Engineer: The site on our target, a DsrE family protein from Chloroflexota, mixes polar and nonpolar groups across a helix and nearby loops. A nanobody has to fit that surface while paying for the water it strips away.

The target sequence is: MGQVMIHLSRGKEDVERATLAFVVANAGLTAGQDSTILLTLDAVWLATQGYTDGMQASDFAPLSNVISGFIANGGKVWVCGACAKPRAIDASHLIEGATMVGAVAAVEALVGGAQTLSF

The starting nanobody, numbered sequentially along its chain, is: QVQLVESGGGLVQAGGSLRLSCAASGFTGPFDAMGWYRQAPGKQRELVAAITKNGRIRYADFVEGRFTISRGNAKNTVYLQMNSLSVEDTAVYYCATYDYPSPLWVNIYWGQGTQVTVSS

Computed backbone of the complex, before any changes:
Amino acid sequence: MGQVMIHLSRGKEDVERATLAFVVANAGLTAGQDSTILLTLDAVWLATQGYTDGMQASDFAPLSNVISGFIANGGKVWVCGACAKPRAIDASHLIEGATMVGAVAAVEALVGGAQTLSF
Amino acid sequence: QVQLVESGGGLVQAGGSLRLSCAASGFTGPFDAMGWYRQAPGKQRELVAAITKNGRIRYADFVEGRFTISRGNAKNTVYLQMNSLSVEDTAVYYCATYDYPSPLWVNIYWGQGTQVTVSS
Repeated sequence: MGQVMIHLSRGKEDVERATLAFVVANAGLTAGQDSTILLTLDAVWLATQGYTDGMQASDFAPLSNVISGFIANGGKVWVCGACAKPRAIDASHLIEGATMVGAVAAVEALVGGAQTLSF
Repeated sequence: QVQLVESGGGLVQAGGSLRLSCAASGFTGPFDAMGWYRQAPGKQRELVAAITKNGRIRYADFVEGRFTISRGNAKNTVYLQMNSLSVEDTAVYYCATYDYPSPLWVNIYWGQGTQVTVSS
């Protein structure tokens, strides 16, 4: 079983990109791989409670549904702590299934063999 | 039209056990995932546990080994065995199911909820 890490750095400014990143992350689970999405910069807001309500790109499911499905399928949502701190986001603001991480965790996953795509 | 019916909630003393059941109708074939969420007063709905059609299981961290999710003989039935209950587990528990008609689309169906109340 391999590891996939999808990196997403855009949030509400590009709803289609954000949604596609989660779709691709979920495809890793469907293919039998461990799958993590790493949220950086403004994408960290996507893991906060209620934030994605009403966000939907044309021809995609609502983003909240896509994220919920990813988590229900066993996906991991990693939130860049260094990005969250200046935005006044702490662990209590996060949806269930999301975890604050530092850069070391991402580097350790890559050194451990995780394959990555960035959005 | 998909309908989800939860059962098994009720009042239980702390340390006790309950078994929740959810049966789905109005859907052909197995859902891609089924699971349980809960919502306490004044809090947002949060995932408790989920199981995929291929048997992959996810638990929330707060479950701490106390709950077990399983699917029934018909793959549109899901159970949650809840042991070692504490007052913090008091909430309405909702069954949820997930269907992916395409890679870009997921449907989520919700039950109406069953109350679980844990007394000290």

Analyst: Every structure and verdict here comes from computed predictions of the interface, with no affinity measured. Each round is compared with the working design, the best so far, and its substitutions are carried forward only if it improves on that design.

Engineer: We begin with Y98T+Y100L in CDR3. Y98 lies against the target's S68, G69 and A72 and hydrogen-bonds to S68, while Y100 bonds to target N73. What happens?

Analyst: The pair is predicted to destabilize the complex greatly, and no reliable binding arrangement emerges. Smaller side chains may cover the helix poorly, though this round cannot separate the two substitutions.

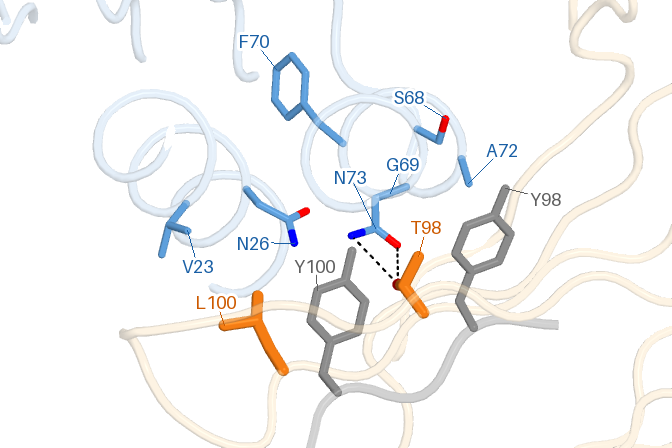
Y98T+Y100L is shown with old side chains in gray, new ones in orange, and target residues, including S68, G69, A72 and N73, in blue. Only one of the repeated predictions is pictured each time, with dashes for its possible hydrogen bonds; the text counts only contacts that most of the models share.

Engineer: What about A50V in CDR2, where alanine rests against the target's A72?

Analyst: This variant is expected to be a far weaker binder. It cannot be placed on the target with confidence; I infer that there is little room for a branched side chain.

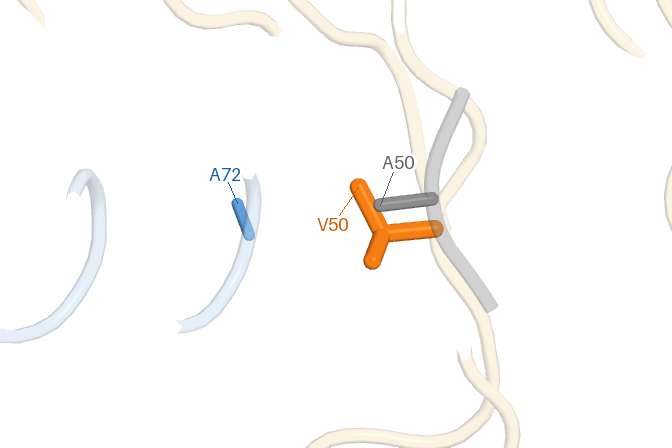
A50V is shown beside target A72.

Engineer: Y98F removes the hydroxyl that bonds to target S68 and leaves the ring. How does it fare?

Analyst: It is predicted to bind more tightly and becomes the working design. F98 still covers the target's S68, G69 and A72, although framework Y37 also loses its hydrogen bond to S68. The ring seems to be what matters, perhaps because those bonds barely repay the cost of shedding water.

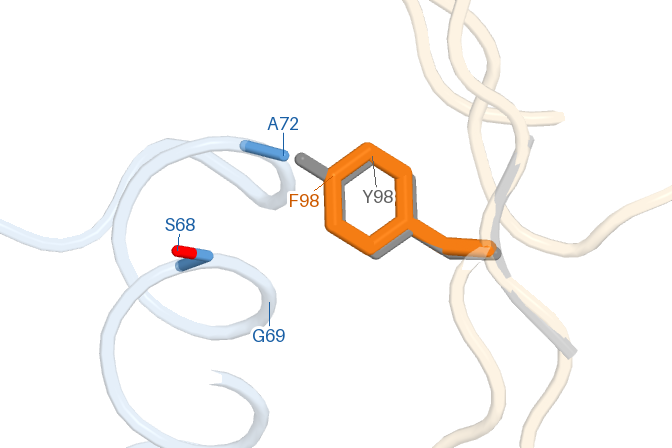
Y98F is shown against target S68, G69 and A72.

Engineer: In CDR2, R58 hydrogen-bonds to the target backbone at I71 and G75. What does R58L do?

Analyst: It is expected to reduce affinity sharply, leaving no dependable model of the complex. Leucine's side chain cannot make those bonds, and this particular design may rely on them to hold its position.

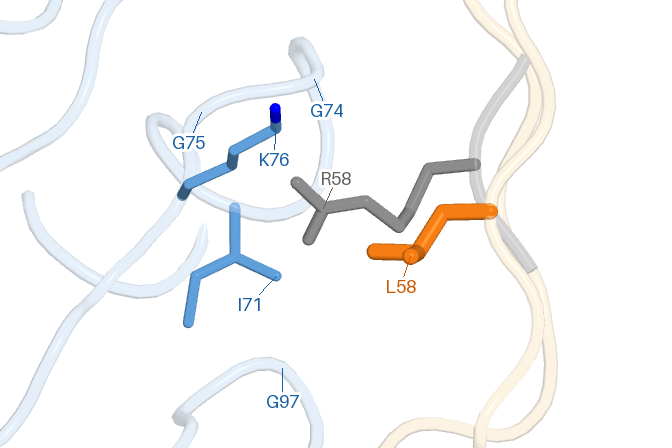
R58L is shown near target I71, G74 and G75.

Engineer: And A50I+R58S, changing both the alanine against target A72 and that same arginine?

Analyst: Binding is predicted to be much weaker, with no trustworthy contacts to inspect. Crowding at position 50 would agree with the valine result, but the loss of arginine could also contribute.

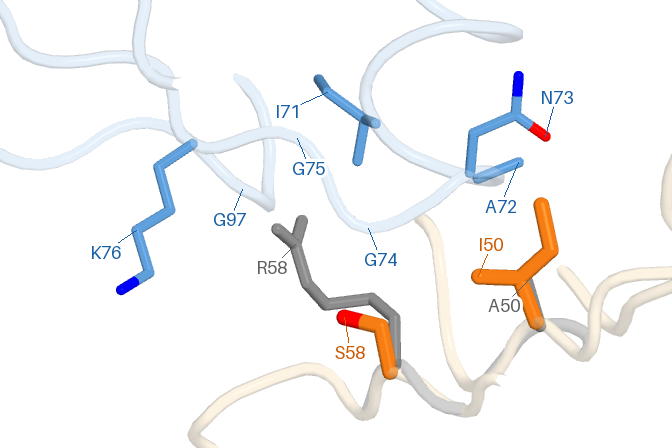
A50I+R58S is laid onto the earlier design's pose, near target I71, A72 and G75.

Engineer: Next is R56E+L104V. R56 in CDR2 only grazes the target, including D34 and N73. L104 in CDR3 touches target V23 and F60, and its backbone bonds to that of A61.

Analyst: Together they are predicted to destabilize the complex severely. V104 keeps F60 and the backbone bond but loses V23, and E56 just brushes N73. Binder L47 also leaves target E96, and Y100 loses its bond to N73. Either valine's shorter reach or the charge reversal could be responsible.

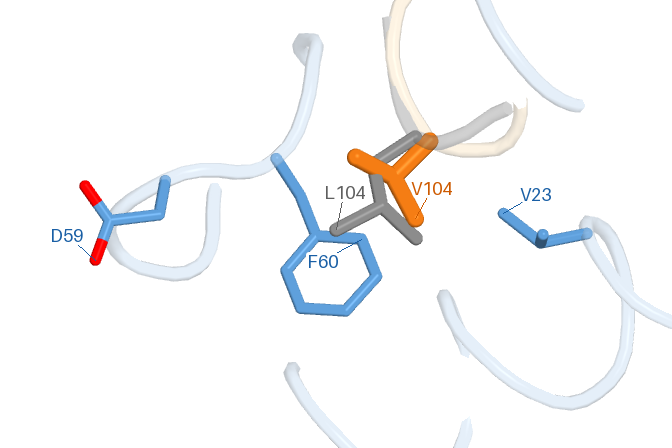
L104V is shown with target V23, D59 and F60.

Engineer: How about A50D+W105K? A50 meets target A72, and W105 in CDR3 lies on the target loop at F60 and A61.

Analyst: A much weaker binder is expected, and its placement is unresolved. Both substitutions put charge where a nonpolar group was packed, which is probably costly without a partner to offset it.

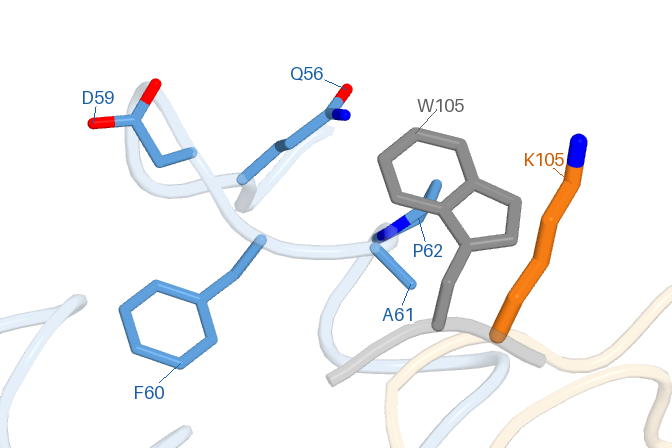
W105K is shown by the target loop at D59, F60, A61 and P62.

Engineer: V106 in CDR3 sits against the target's N65 and V66. What comes of V106W?

Analyst: The variant is predicted to bind far more weakly. No convincing complex forms in the model, possibly because the bulky indole pushes CDR3 off the helix.

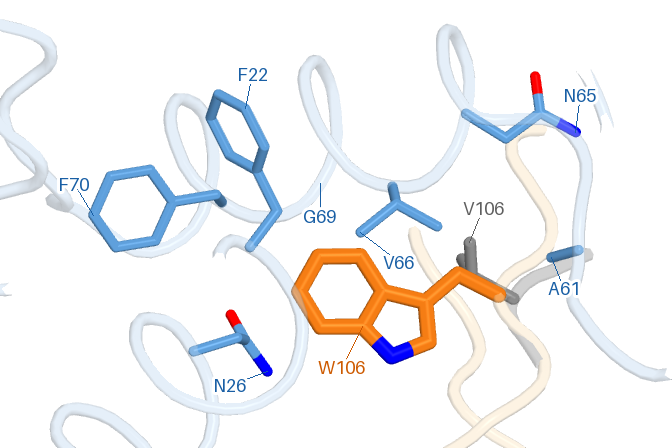
V106W is shown among target A61, N65, V66 and F70.

Engineer: In CDR1, A33 hardly reaches the target's A72 and N73. What about A33I?

Analyst: It is expected to enhance affinity, and joins Y98F in the working design. I33 now packs against both residues. Binder T52 loses its contact with N73, and L47 and D61 lose theirs with target E96, so filling the space beside the helix apparently outweighs those losses.

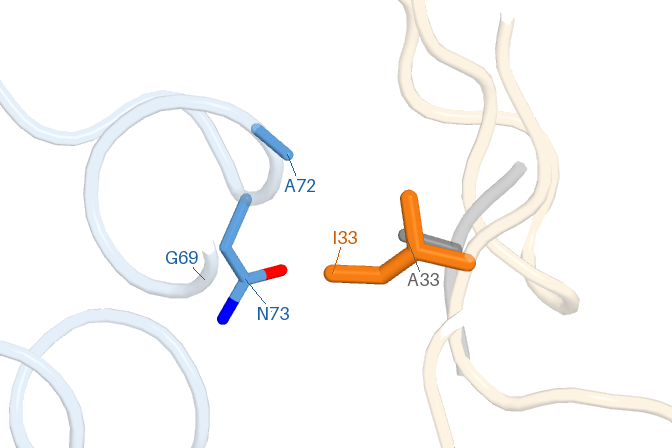
A33I is shown with target G69, A72 and N73.

Engineer: I108 in CDR3 leans on target N65. How does I108V compare?

Analyst: It is predicted to bind more weakly. V108 still touches N65, but binder L104 loses target V23. Trimming a methyl group may alter how the rest of CDR3 sits.

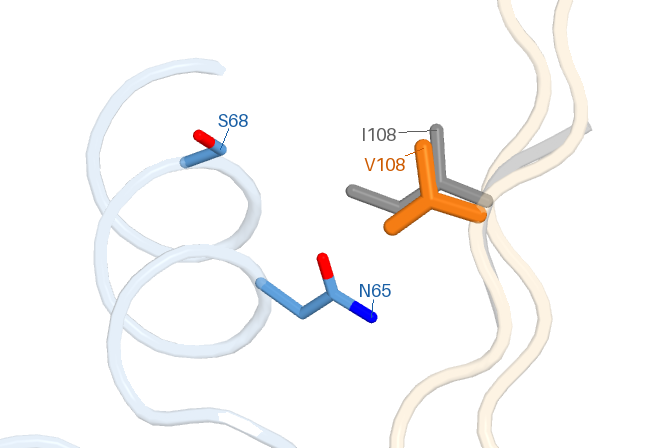
I108V is shown near target N65 and S68.

Engineer: Now P30E+F98Y. P30 in CDR1 has no lasting target contact, and F98 covers the target's S68, G69 and A72.

Analyst: Predicted affinity is essentially unchanged, so the working design keeps P30 and F98. E30 makes no lasting contact either, while Y98 keeps the packing and regains the S68 bond. Binder Q44 gains a bond to the backbone of target L94, and R58 packs against target I71. The hydroxyl again looks dispensable, though P30E could mask its effect.

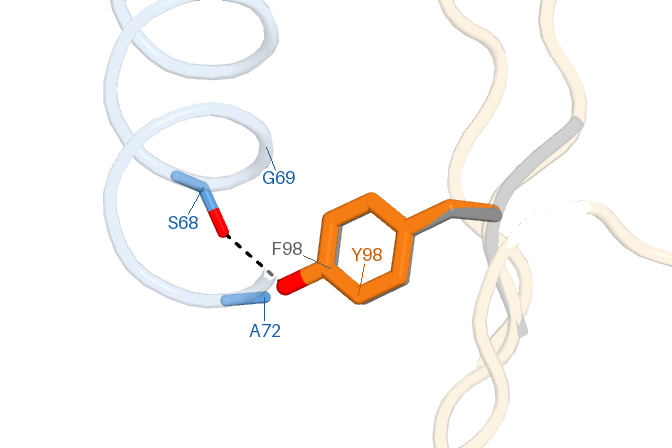
F98Y is shown against target S68, G69 and A72.

Engineer: What does V106L do at the valine that meets target N65 and V66?

Analyst: It is predicted to destabilize the complex heavily, and the binding geometry becomes uncertain. Taken with tryptophan, this suggests a tight space suited to valine's short, branched shape.

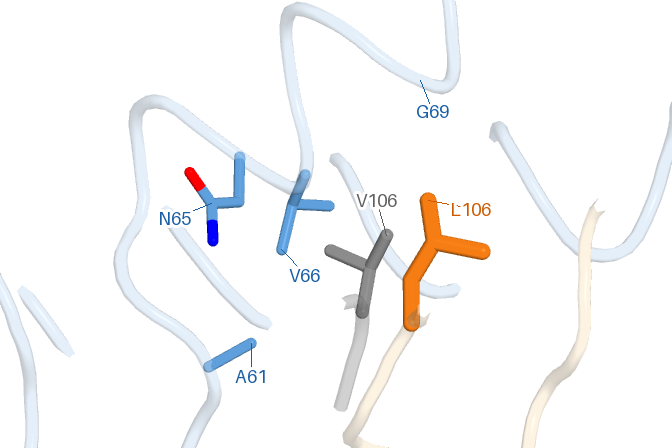
V106L is shown with target A61, N65, V66 and G69.

Engineer: And Y100L alone? In the working design, Y100 only skims the target's N26, G69 and F70.

Analyst: That is expected to reduce affinity greatly, with no reliable structure for the complex. Such light contacts do not explain the result; the ring might help shape CDR3 itself.

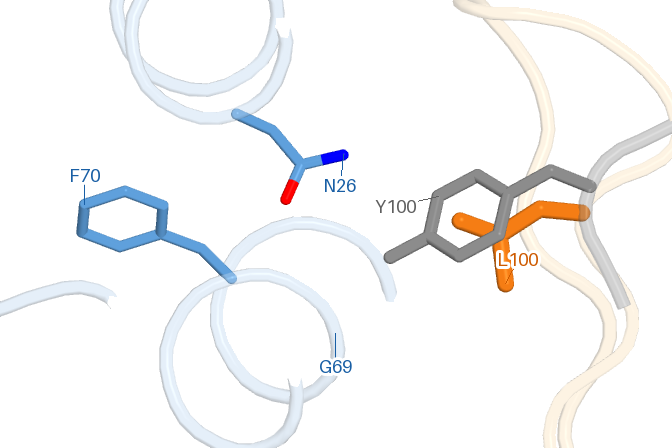
Y100L is shown near target N26, G69 and F70.

Engineer: W105 now lies across the target's D59, F60 and A61, and I108 touches N65. What about W105E+I108T?

Analyst: This is expected to be a far weaker binder, whose contacts cannot be assigned. Glutamate would bring negative charge near D59, and threonine offers less nonpolar surface, so both may hurt.

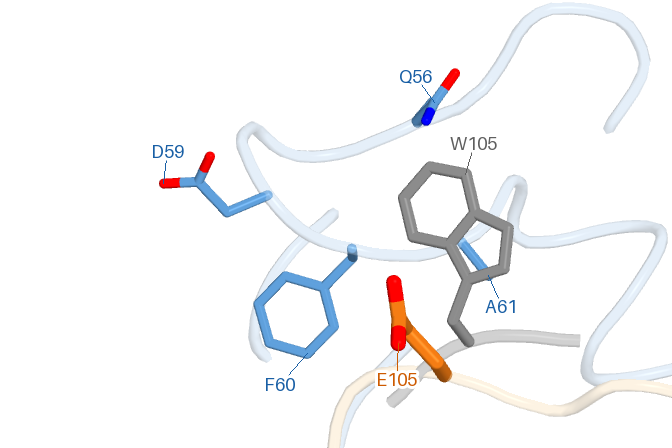
W105E is shown beside target Q56, D59, F60 and A61.

Engineer: P103A+W105Q changes that tryptophan along with a CDR3 proline that grazes target V23. What follows?

Analyst: Much weaker binding is predicted, without a settled position on the target. Glutamine lacks the broad face of an indole, and removing proline may loosen the loop. Their shares are unknown.

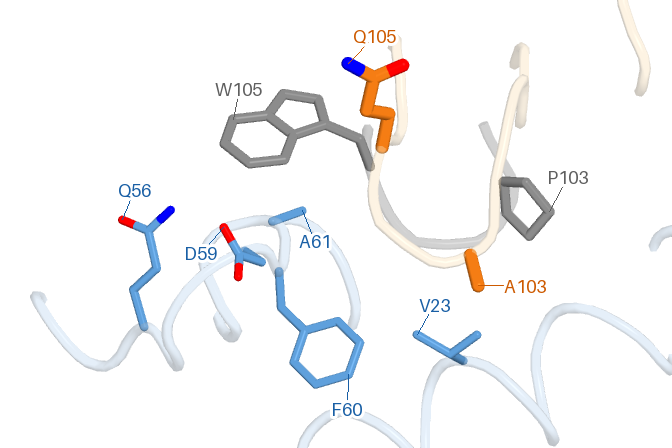
P103A+W105Q is shown with target V23, D59, F60 and A61.

Engineer: How does W105Y fare, putting another aromatic residue at the contact with target D59, F60 and A61?

Analyst: It is predicted to destabilize the complex greatly, and yields no credible arrangement. This round isolates position 105 and suggests that aromaticity is insufficient: tryptophan's size and shape probably matter.

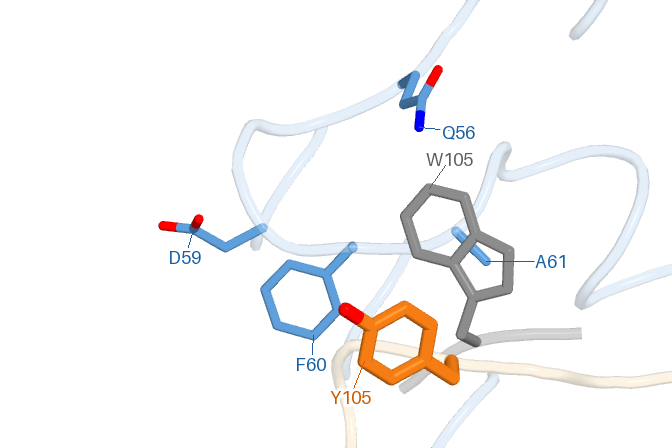
W105Y is shown by target Q56, D59, F60 and A61.

Engineer: And W105L+I108N, at the same contacts with the target loop and N65?

Analyst: The pair is expected to reduce affinity steeply, again leaving the interface undefined. Leucine may cover too little of the loop, while asparagine makes a nonpolar position polar. Neither can be blamed alone.

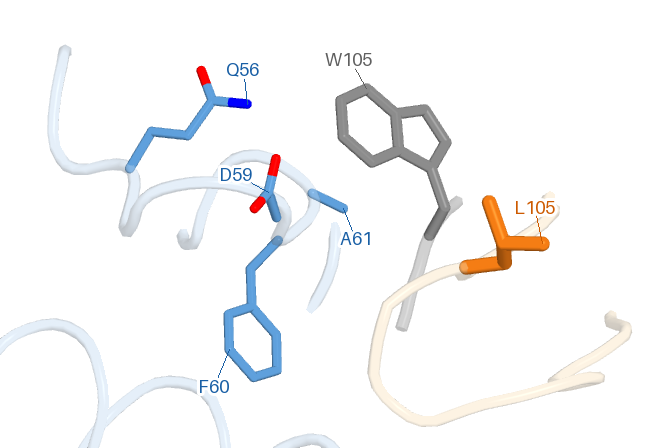
W105L is shown near target Q56, D59, F60 and A61.

Engineer: What about R58L+S102N? R58 bonds to the target backbone at I71 and G75 and touches G74, while S102 in CDR3 has no persistent target contact.

Analyst: The pair is predicted to stabilize the complex and is carried forward. L58 only brushes the target's I71, A72 and G74, and N102 makes no persistent contact. Framework Q44 now touches target I95 and bonds to the backbone of L94 and E96, while binder A50 loses A72 and L104 loses V23.

R58L alone was predicted to bind far more weakly, but that variant lacked both I33 and N102. One or both may let the nanobody settle differently, with Q44 making up for the arginine's bonds.

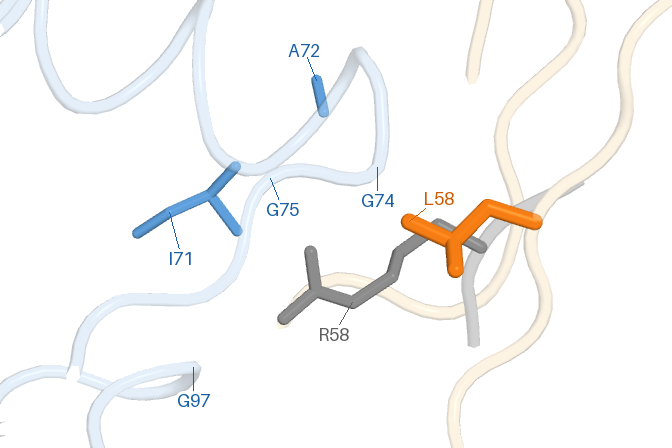
R58L is shown with target I71, A72, G74 and G75.

Engineer: Which design comes out best overall?

Analyst: The one carrying A33I+R58L+Y98F+S102N. It is predicted to bind far more tightly than the start, and its interface is modelled with confidence.

Its sequence is: QVQLVESGGGLVQAGGSLRLSCAASGFTGPFDIMGWYRQAPGKQRELVAAITKNGRILYADFVEGRFTISRGNAKNTVYLQMNSLSVEDTAVYYCATFDYPNPLWVNIYWGQGTQVTVSS

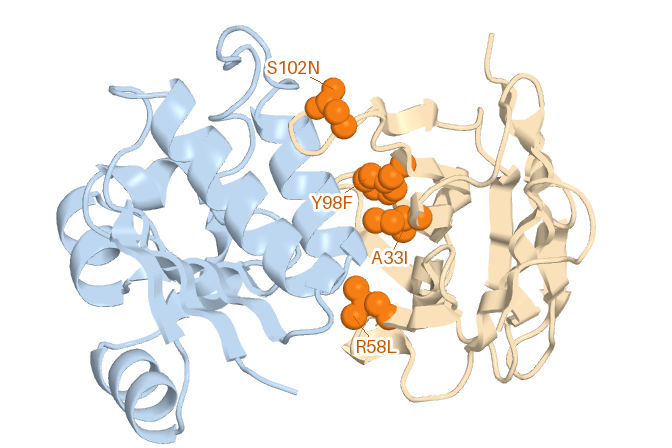
The whole final complex is shown with the target in pale blue, the binder in pale orange, and side chains that differ from the start as orange spheres.

Engineer: So what does this target want from a binder?

Analyst: The predictions favor closely fitted nonpolar side chains along the target helix: isoleucine at binder position 33 against A72 and N73, an aromatic ring at 98 over S68, G69 and A72, valine at 106 against N65 and V66, and isoleucine at 108 on N65. On the target loop, they favor tryptophan at 105 across D59, F60 and A61, with L104 touching F60 and pairing its backbone with A61.

Polar contacts complete the modelled interface, with binder Q44 bonding to the target backbone at L94 and E96, and binder R56 to target N73. Tyrosine is favored over leucine at 100 despite its light contact, and the choice at 58 depends on the surrounding sequence.

The predictions argue against enlarging A50 or V106, shortening I108, or replacing W105, even with tyrosine. They also give no reason to prefer a design simply because it makes more hydrogen bonds.